User: The target is the chemotaxis protein CheY from the Asgard group: MATIFIIDDEETIQFLYKEGLSLEGHKIIGTAHNGSKAIEDINKLKKYPDIIILDHRMPIKNGLDTLKEMKEYKIMSKSKILFITADPTVREEASKLGVTSFIQKPFSIIKLGKMITEIAN
The starting binder is a nanobody: DVQLVESGGGLVQAGGSLRLSCAASGFTFSNYIMYWGRQAPGKGREWVSGISPDGGDTAYASSVKGRFTISRDNAKNTLYLQMNNLKPEDTALYYCARLDIRLFLFDLPSKDHWGQGTQVTVSS

In silico complex, binder last:
């Protein structure tokens, strides 16, 4: 079981993560619609999430810009980042920023849940 | 056999309302997450709204939140979408689906997981 924070601007996508990953034995401890709110909320938690799921395509601040900001706040040393996108062209930059995994849509929630279990130990 | 049959679409003026229904059969409806999607001409498929098996949790795309309400009646094996304050941008083929959590997240499944759809056309 891992604790998960979700950063995605679509409520329906957050709902799918919550329902699907909970059935795989994980716990969603927070969600945010953008990276700035996410960083604020994560820093208020008593314990950092094991996993941060970060979508690339978001209004205001995209996933790559959010990664840069999380690196500045040292969140990536405390939480493992799964970077999710339908756009494969950002893989190299996301990797240089230190994401734990780059996940291209579409993907299986079962496989994601198993990956999270392995990553979190 | 899993069957999902949508109804309730039609032509409506902007600002109007429609209520879509999705009749489900061939599976234990109350055990499944259900959702509505839509596809406008020349555009990709879009998530609209989802609902948990017992109906206690719902979610909406930002484009419809506050205007659309998803619900289900597990005794009647029926999923609903109440659409209020309709806009021309809501014009689309609307379809319901059963979430297969093992096979699907972020890529809307093939037609064999969907109903045939019901057309909603909103005139200005």
């Amino acid at each position: 079981m891992a604790t998960i924070f979700i950063i995605d601007d679509e409520e329906t996508i957050q709902f799918l993560y919550k329902e699907g990953l909970s059935l795989e034995g994980h716990k969603i401890i927070g969600t945010a619609h953008n990276g700035s709110k996410a960083i604020e909320d994560i820093n208020k938690l008593k314990k950092y999430p094991d996993i941060i799921i970060l979508d690339h395509r978001m209004p205001i601040k995209n996933g790559l810009d959010t990664l840069k900001e999380m690196k500045e706040y040292k969140i990536m040393s405390k939480s493992k980042i799964l970077f999710i996108t339908a756009d494969p062209t950002v893989r190299e930059e996301a990797s240089k920023l230190g994401v734990t995994s780059f996940i291209q849509k579409p993907f299986s929630i079962i496989k994601l849940g198993k990956m999270i279990t392995e990553i979190a130990n | 056999d899993v069957q999902l049959v949508e109804s309730g679409g039609g032509l409506v003026q902007a600002g109007g309302s429609l209520r879509l229904s999705c009749a489900a059969s061939g599976f234990t409806f109350s055990n499944y997450i259900m959702y509505w999607g839509r596809q406008a001409p020349g555009k990709g498929r879009e998530w609209v709204s989802g609902i948990s098996p017992d109906g206690g949790d719902t979610a909406y795309a930002s484009s419809v939140k506050g205007r659309f309400t998803i619900s289900r009646d597990n005794a009647k094996n029926t999923l609903y979408l109440q659409m209020n304050n309709l806009k021309p941008e809501d014009t689309a083929l609307y379809y319901c689906a059963r979430l297969d959590i093992r096979l699907f997240l972020f890529d809307l499944p093939s037609k064999d997981h969907w109903g045939q759809g019901t057309q909603v056309t909103v005139s200005s």
Where is the site?

Reply: It spans target helix residues E11 to I13, F15 to G20, L23, I109 and I110, plus the loop from K105 to S108. All structures and binding changes here are computed, not measured. Numbering runs sequentially along each chain, with no antibody scheme. Each trial is compared with the parent, the best design so far.

User: Would L105->T in CDR3 hurt how this binder sticks to the target?

Reply: No, it's predicted to help greatly. The starting design cannot be placed reliably on the target, whereas T105 settles against target P106 and F107. A smaller, more polar side chain may suit this loop, though there are no old contacts to compare. This becomes the parent.

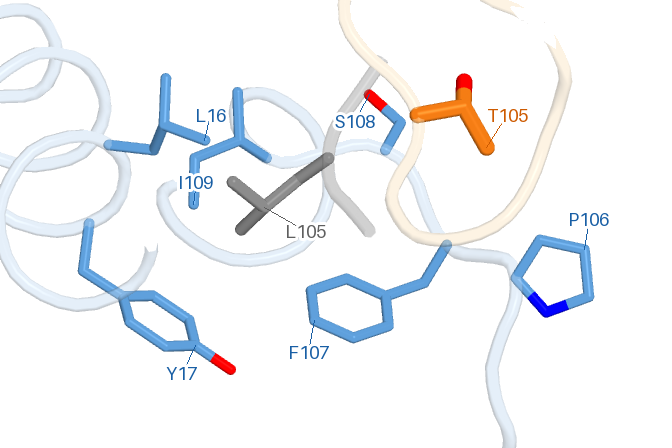
L105->T beside target P106, F107 and S108, with the old side chain gray, the new one orange and target residues blue. These views use one predicted model apiece and draw its polar contacts as dashes; the description keeps to bonds found in a majority of the models.

User: Rate F106->Y in CDR3 as positive, negative, or null for affinity.

Reply: Negative, by prediction. Both rings contact target I13, Y17 and F107, and a backbone hydrogen bond to F107 persists. However, tyrosine trades target I109 for K105, and binder I101 also loses I109. The hydroxyl probably fits this largely hydrophobic patch poorly. F106 stays.

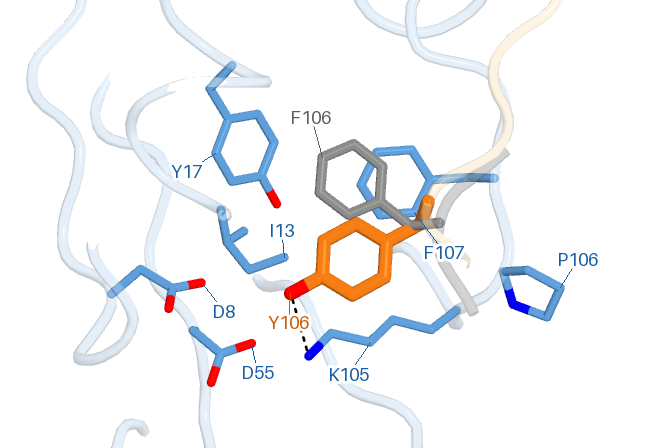
F106->Y among target I13, Y17, K105 and F107.

User: Suppose D107->G were present in CDR3. Would this become a poorer binder?

Reply: No, a better one is predicted. Aspartate rests against target K105 and P106, while glycine only grazes them. Removing the side chain may relieve crowding or let CDR3 bend more comfortably. The substitution is carried forward.

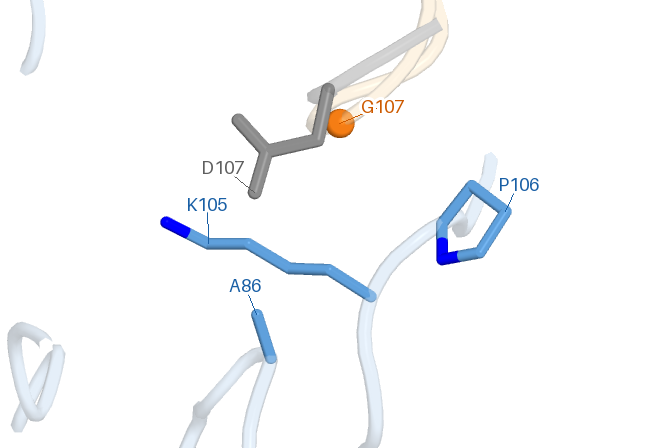
D107->G near target A86, K105 and P106.

User: Would D57->N in CDR2 hurt binding?

Reply: No real effect is expected. Aspartate touches target F15 and forms a salt bridge with K18, but sits near the negative E19. Asparagine keeps F15 and hydrogen-bonds to both charged residues, while binder I101 gains target L23. Losing an attraction and a repulsion together may even out. The parent stands.

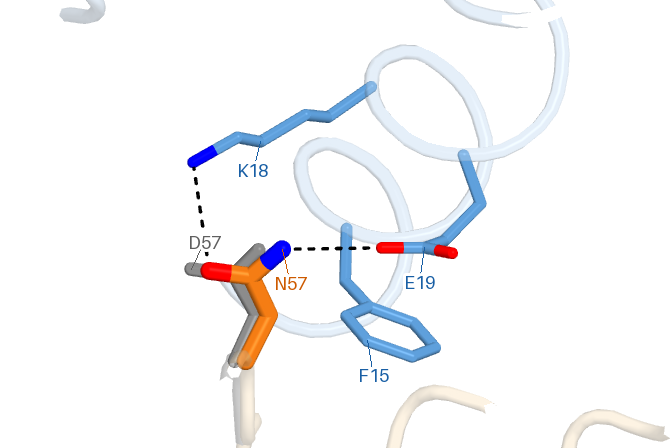
D57->N with target F15, K18 and E19.

User: How does R102->E in CDR3 rate for affinity?

Reply: Strongly negative in the prediction. Arginine lies against target L23 and I110; with glutamate, the binder has no dependable placement. The shorter side chain may cover those hydrophobic residues poorly, and its reversed charge may be unwelcome on a face carrying target E19. R102 stays.

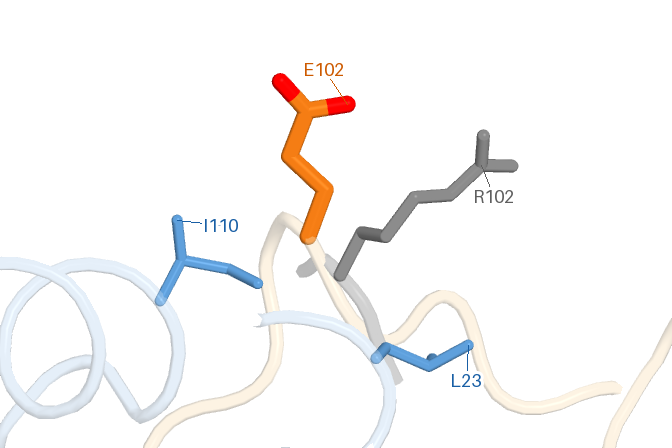
R102->E with target L23 and I110.

User: Suppose CDR2 carried S52->N. Would binding be poorer?

Reply: No, it's modelled as about as good. Serine skims target F15 and E19, and asparagine sits more fully against F15. The position seems peripheral, and the parent is unchanged.

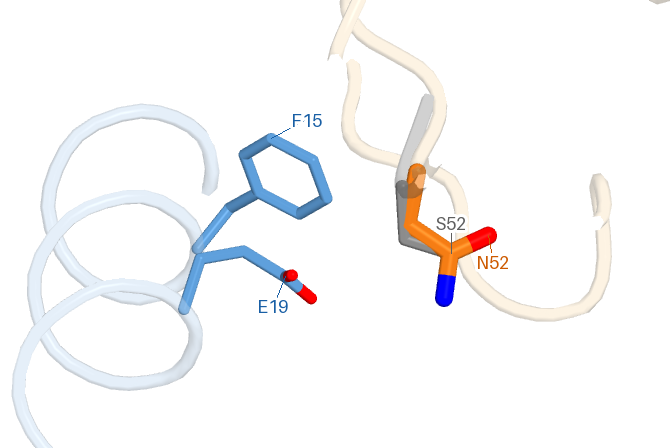
S52->N beside target F15 and E19.

User: Would T105->Q hurt the binder's hold?

Reply: No, little change is predicted. In this parent, threonine contacts target P106, F107 and S108. Glutamine keeps the latter two, and binder I101 picks up target L23. Either neutral polar side chain appears to suit this loop. T105 remains.

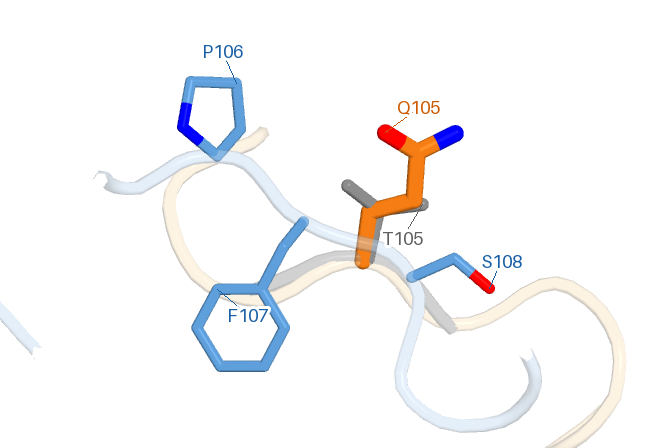
T105->Q along target P106, F107 and S108.

User: Is A59->V in CDR2 positive, negative, or null?

Reply: Null, as computed. Alanine contacts target E11, T12 and F15, and valine drops T12. Binder Y60 loses its backbone hydrogen bond to target E11, and binder K65 its packing there, while target L16 loses binder W47 and gains I101. The extra bulk seems to be absorbed by rearrangement. A59 stays.

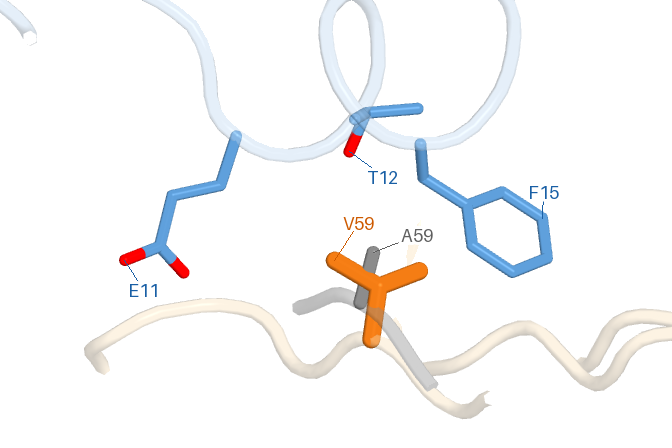
A59->V near target E11, T12 and F15.

User: With L99->V in CDR3, would this be a poorer binder?

Reply: No, predicted binding is similar. Both side chains only brush target L16. Binder Y35 gains contact with target T12 and F15, including a hydrogen bond to the T12 backbone. That may offset binder I33 losing target F15, W47 losing target L16, and D57 losing its salt bridge. The parent stands.

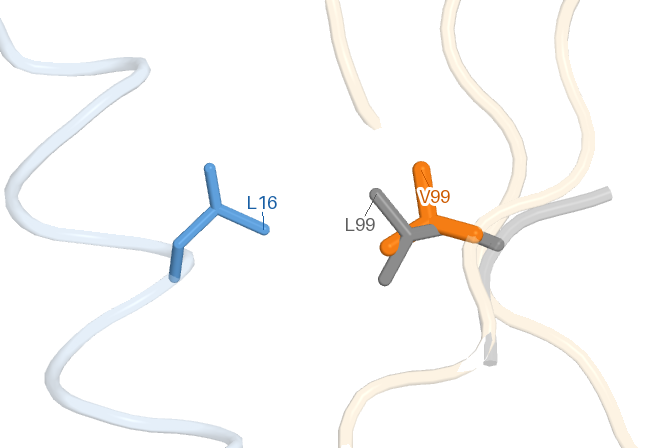
L99->V beside target L16.

User: Would L108->G in CDR3 hurt binding?

Reply: No, it's expected to help, actually. Leucine leans on target P106, which glycine hardly reaches. Binder F104 gains target I109, while R102 leaves target I110 and T105 leaves target P106. Less bulk plausibly lets CDR3 reseat toward I109. This is the new parent.

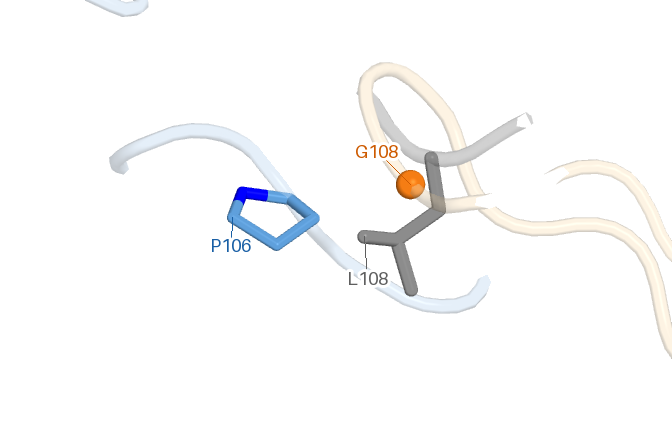
L108->G beside target P106.

User: Rate I33->M in CDR1 for affinity.

Reply: It's predicted to be strongly negative. Both residues contact target F15 and E19, so the local contacts don't explain it. Elsewhere, binder L99 loses target L16 and F104 loses its packing on target I109, though R102 regains target I110. Isoleucine's compact, branched shape may help position CDR3. I33 stays.

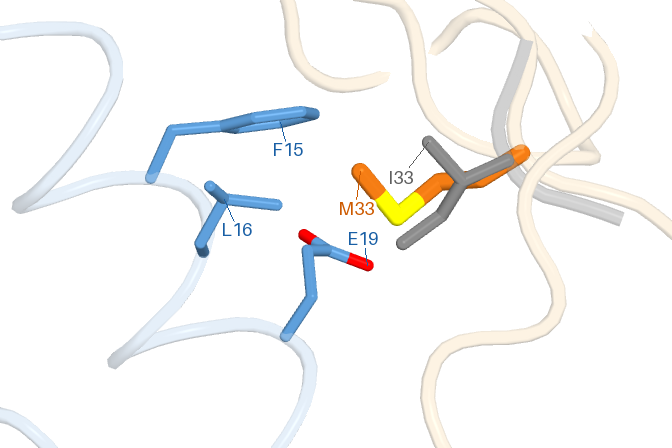
I33->M with target F15, L16 and E19.

User: Suppose G107->L were present. Would the binder be poorer?

Reply: Yes, far poorer in the prediction. Glycine lightly touches target K105 and P106, whereas leucine presses on P106. Binder R102 regains target I110, but F104 no longer nestles against target I109. A side chain here may push CDR3 out of position. G107 is kept.

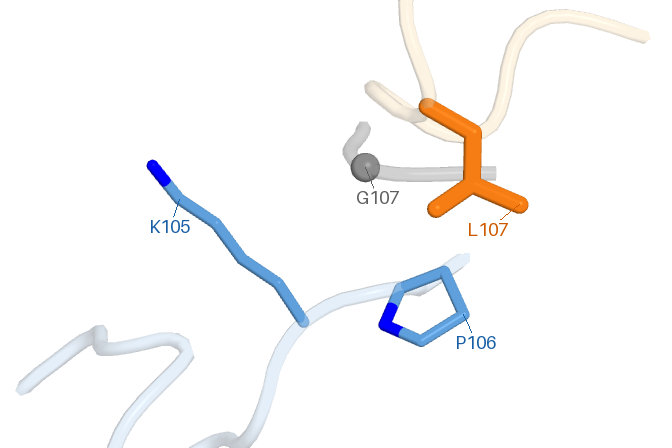
G107->L near target K105 and P106.

User: Would F104->Q in CDR3 hurt how it sticks?

Reply: No, the predicted effect is negligible. Glutamine gives up the ring's contact with target L16, but still lies against target I109 and keeps the backbone hydrogen bond to it. Binder I101 loses I109. The backbone pairing probably matters more here than aromaticity. The parent keeps F104.

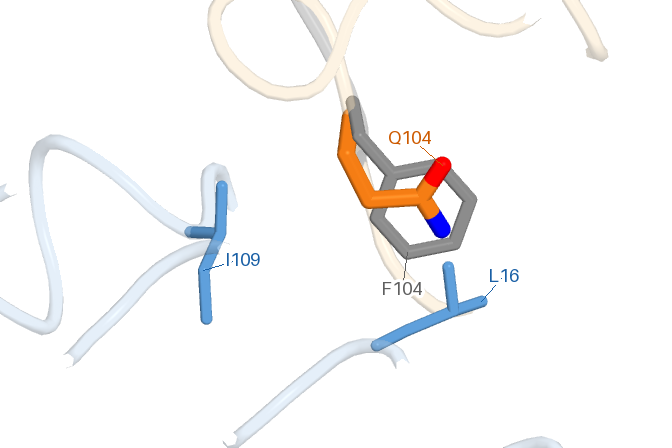
F104->Q with target L16 and I109.

User: Positive, negative, or null for D57->E?

Reply: Null is the prediction. Glutamate preserves the contact with target F15 and the salt bridge to K18, and no longer sits close to target E19. That repulsion apparently costs little. D57 stays.

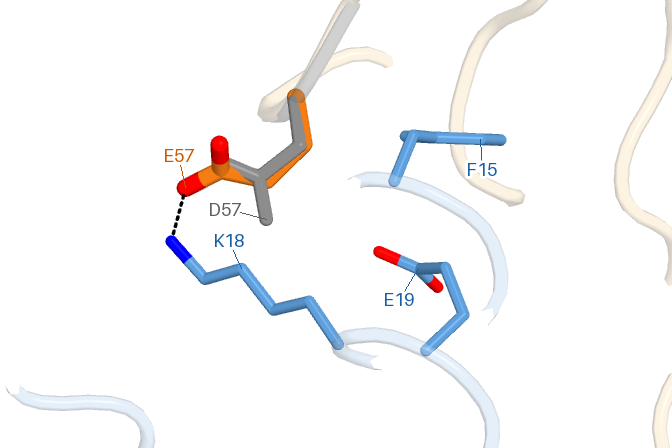
D57->E near target F15, K18 and E19.

User: Would G107->F make this a poorer binder?

Reply: Yes, a poorer one is expected. Where glycine makes only glancing contact, the ring lies across target K105, P106 and F107. Binder T105 regains target P106, but L99 loses target L16 and F104 loses its packing on target I109. Bulk again seems disruptive, though size alone can't explain why leucine fares worse. G107 remains.

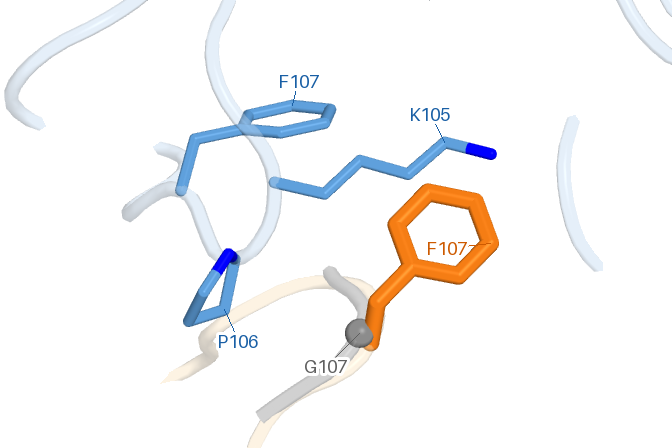
G107->F beside target K105, P106 and F107.

User: Would S52->A hurt binding?

Reply: No, computed binding is about the same. Like serine, alanine scarcely reaches target F15 and E19, suggesting that the hydroxyl contributes little. The parent stands.

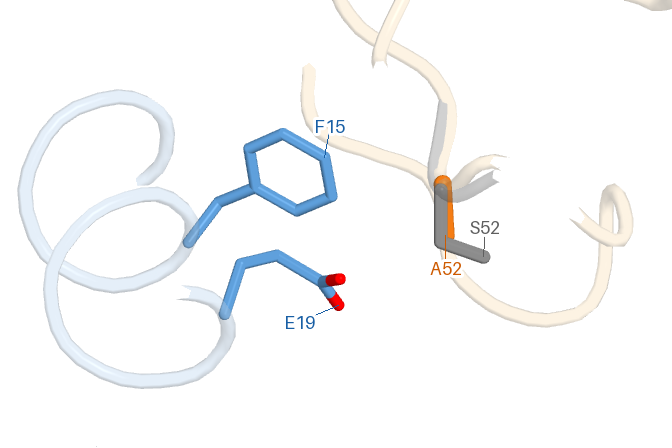
S52->A near target F15 and E19.

User: Rate I33->D for affinity.

Reply: Strongly negative, as modelled, and the binder adopts a different pose. Isoleucine sits on target F15 and E19. Aspartate instead contacts target S108 and I110, hydrogen-bonding to S108 and the backbone of I109 and I110. A negative charge is probably a poor match for the original aromatic and acidic neighbours. I33 stays.

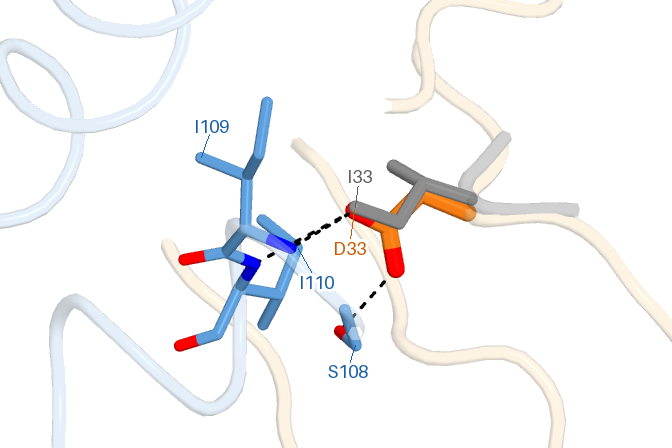
I33->D with target S108, I109 and I110, the old binder laid onto the new pose.

User: Which design is best overall?

Reply: The one carrying L105->T+D107->G+L108->G, which has a confidently modelled interface and is predicted to bind far better than the start: DVQLVESGGGLVQAGGSLRLSCAASGFTFSNYIMYWGRQAPGKGREWVSGISPDGGDTAYASSVKGRFTISRDNAKNTLYLQMNNLKPEDTALYYCARLDIRLFTFGGPSKDHWGQGTQVTVSS

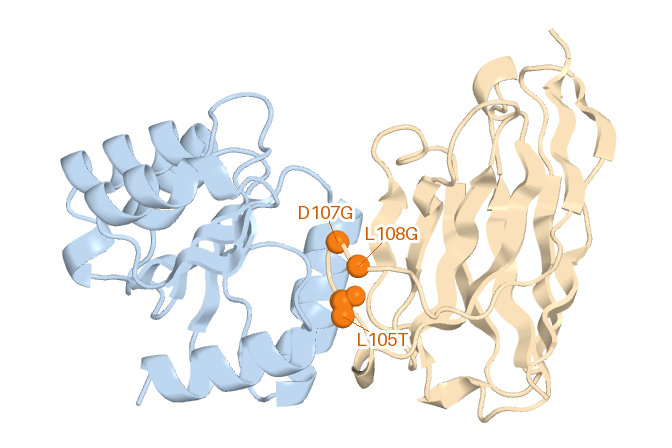
The whole final complex, target pale blue and binder pale orange, with L105->T+D107->G+L108->G as orange spheres.

User: What does this target want from a binder?

Reply: The predictions favor a CDR3 that combines hydrophobic packing with backbone pairing. Binder F106 sits among target I13, L16, Y17, F107 and I109, and is preferred over tyrosine. Binder positions 104 and 106 form backbone hydrogen bonds with target I109 and F107 respectively. Along the target loop, they favor a neutral polar residue at binder 105 and glycine at 107 and 108.

On the helix, they favor binder I33 against target F15 and E19, and binder R102 against target L23. Binder W47, L99 and I101 add packing, and Y60 and K65 engage target E11, though of these only L99 is varied. Binder positions 52, 57, 59, 99 and 104 tolerate the substitutions tried.

The predictions argue against methionine or aspartate at binder 33, glutamate at 102, leucine at 105 or 108, tyrosine at 106, and bulky or acidic side chains at 107.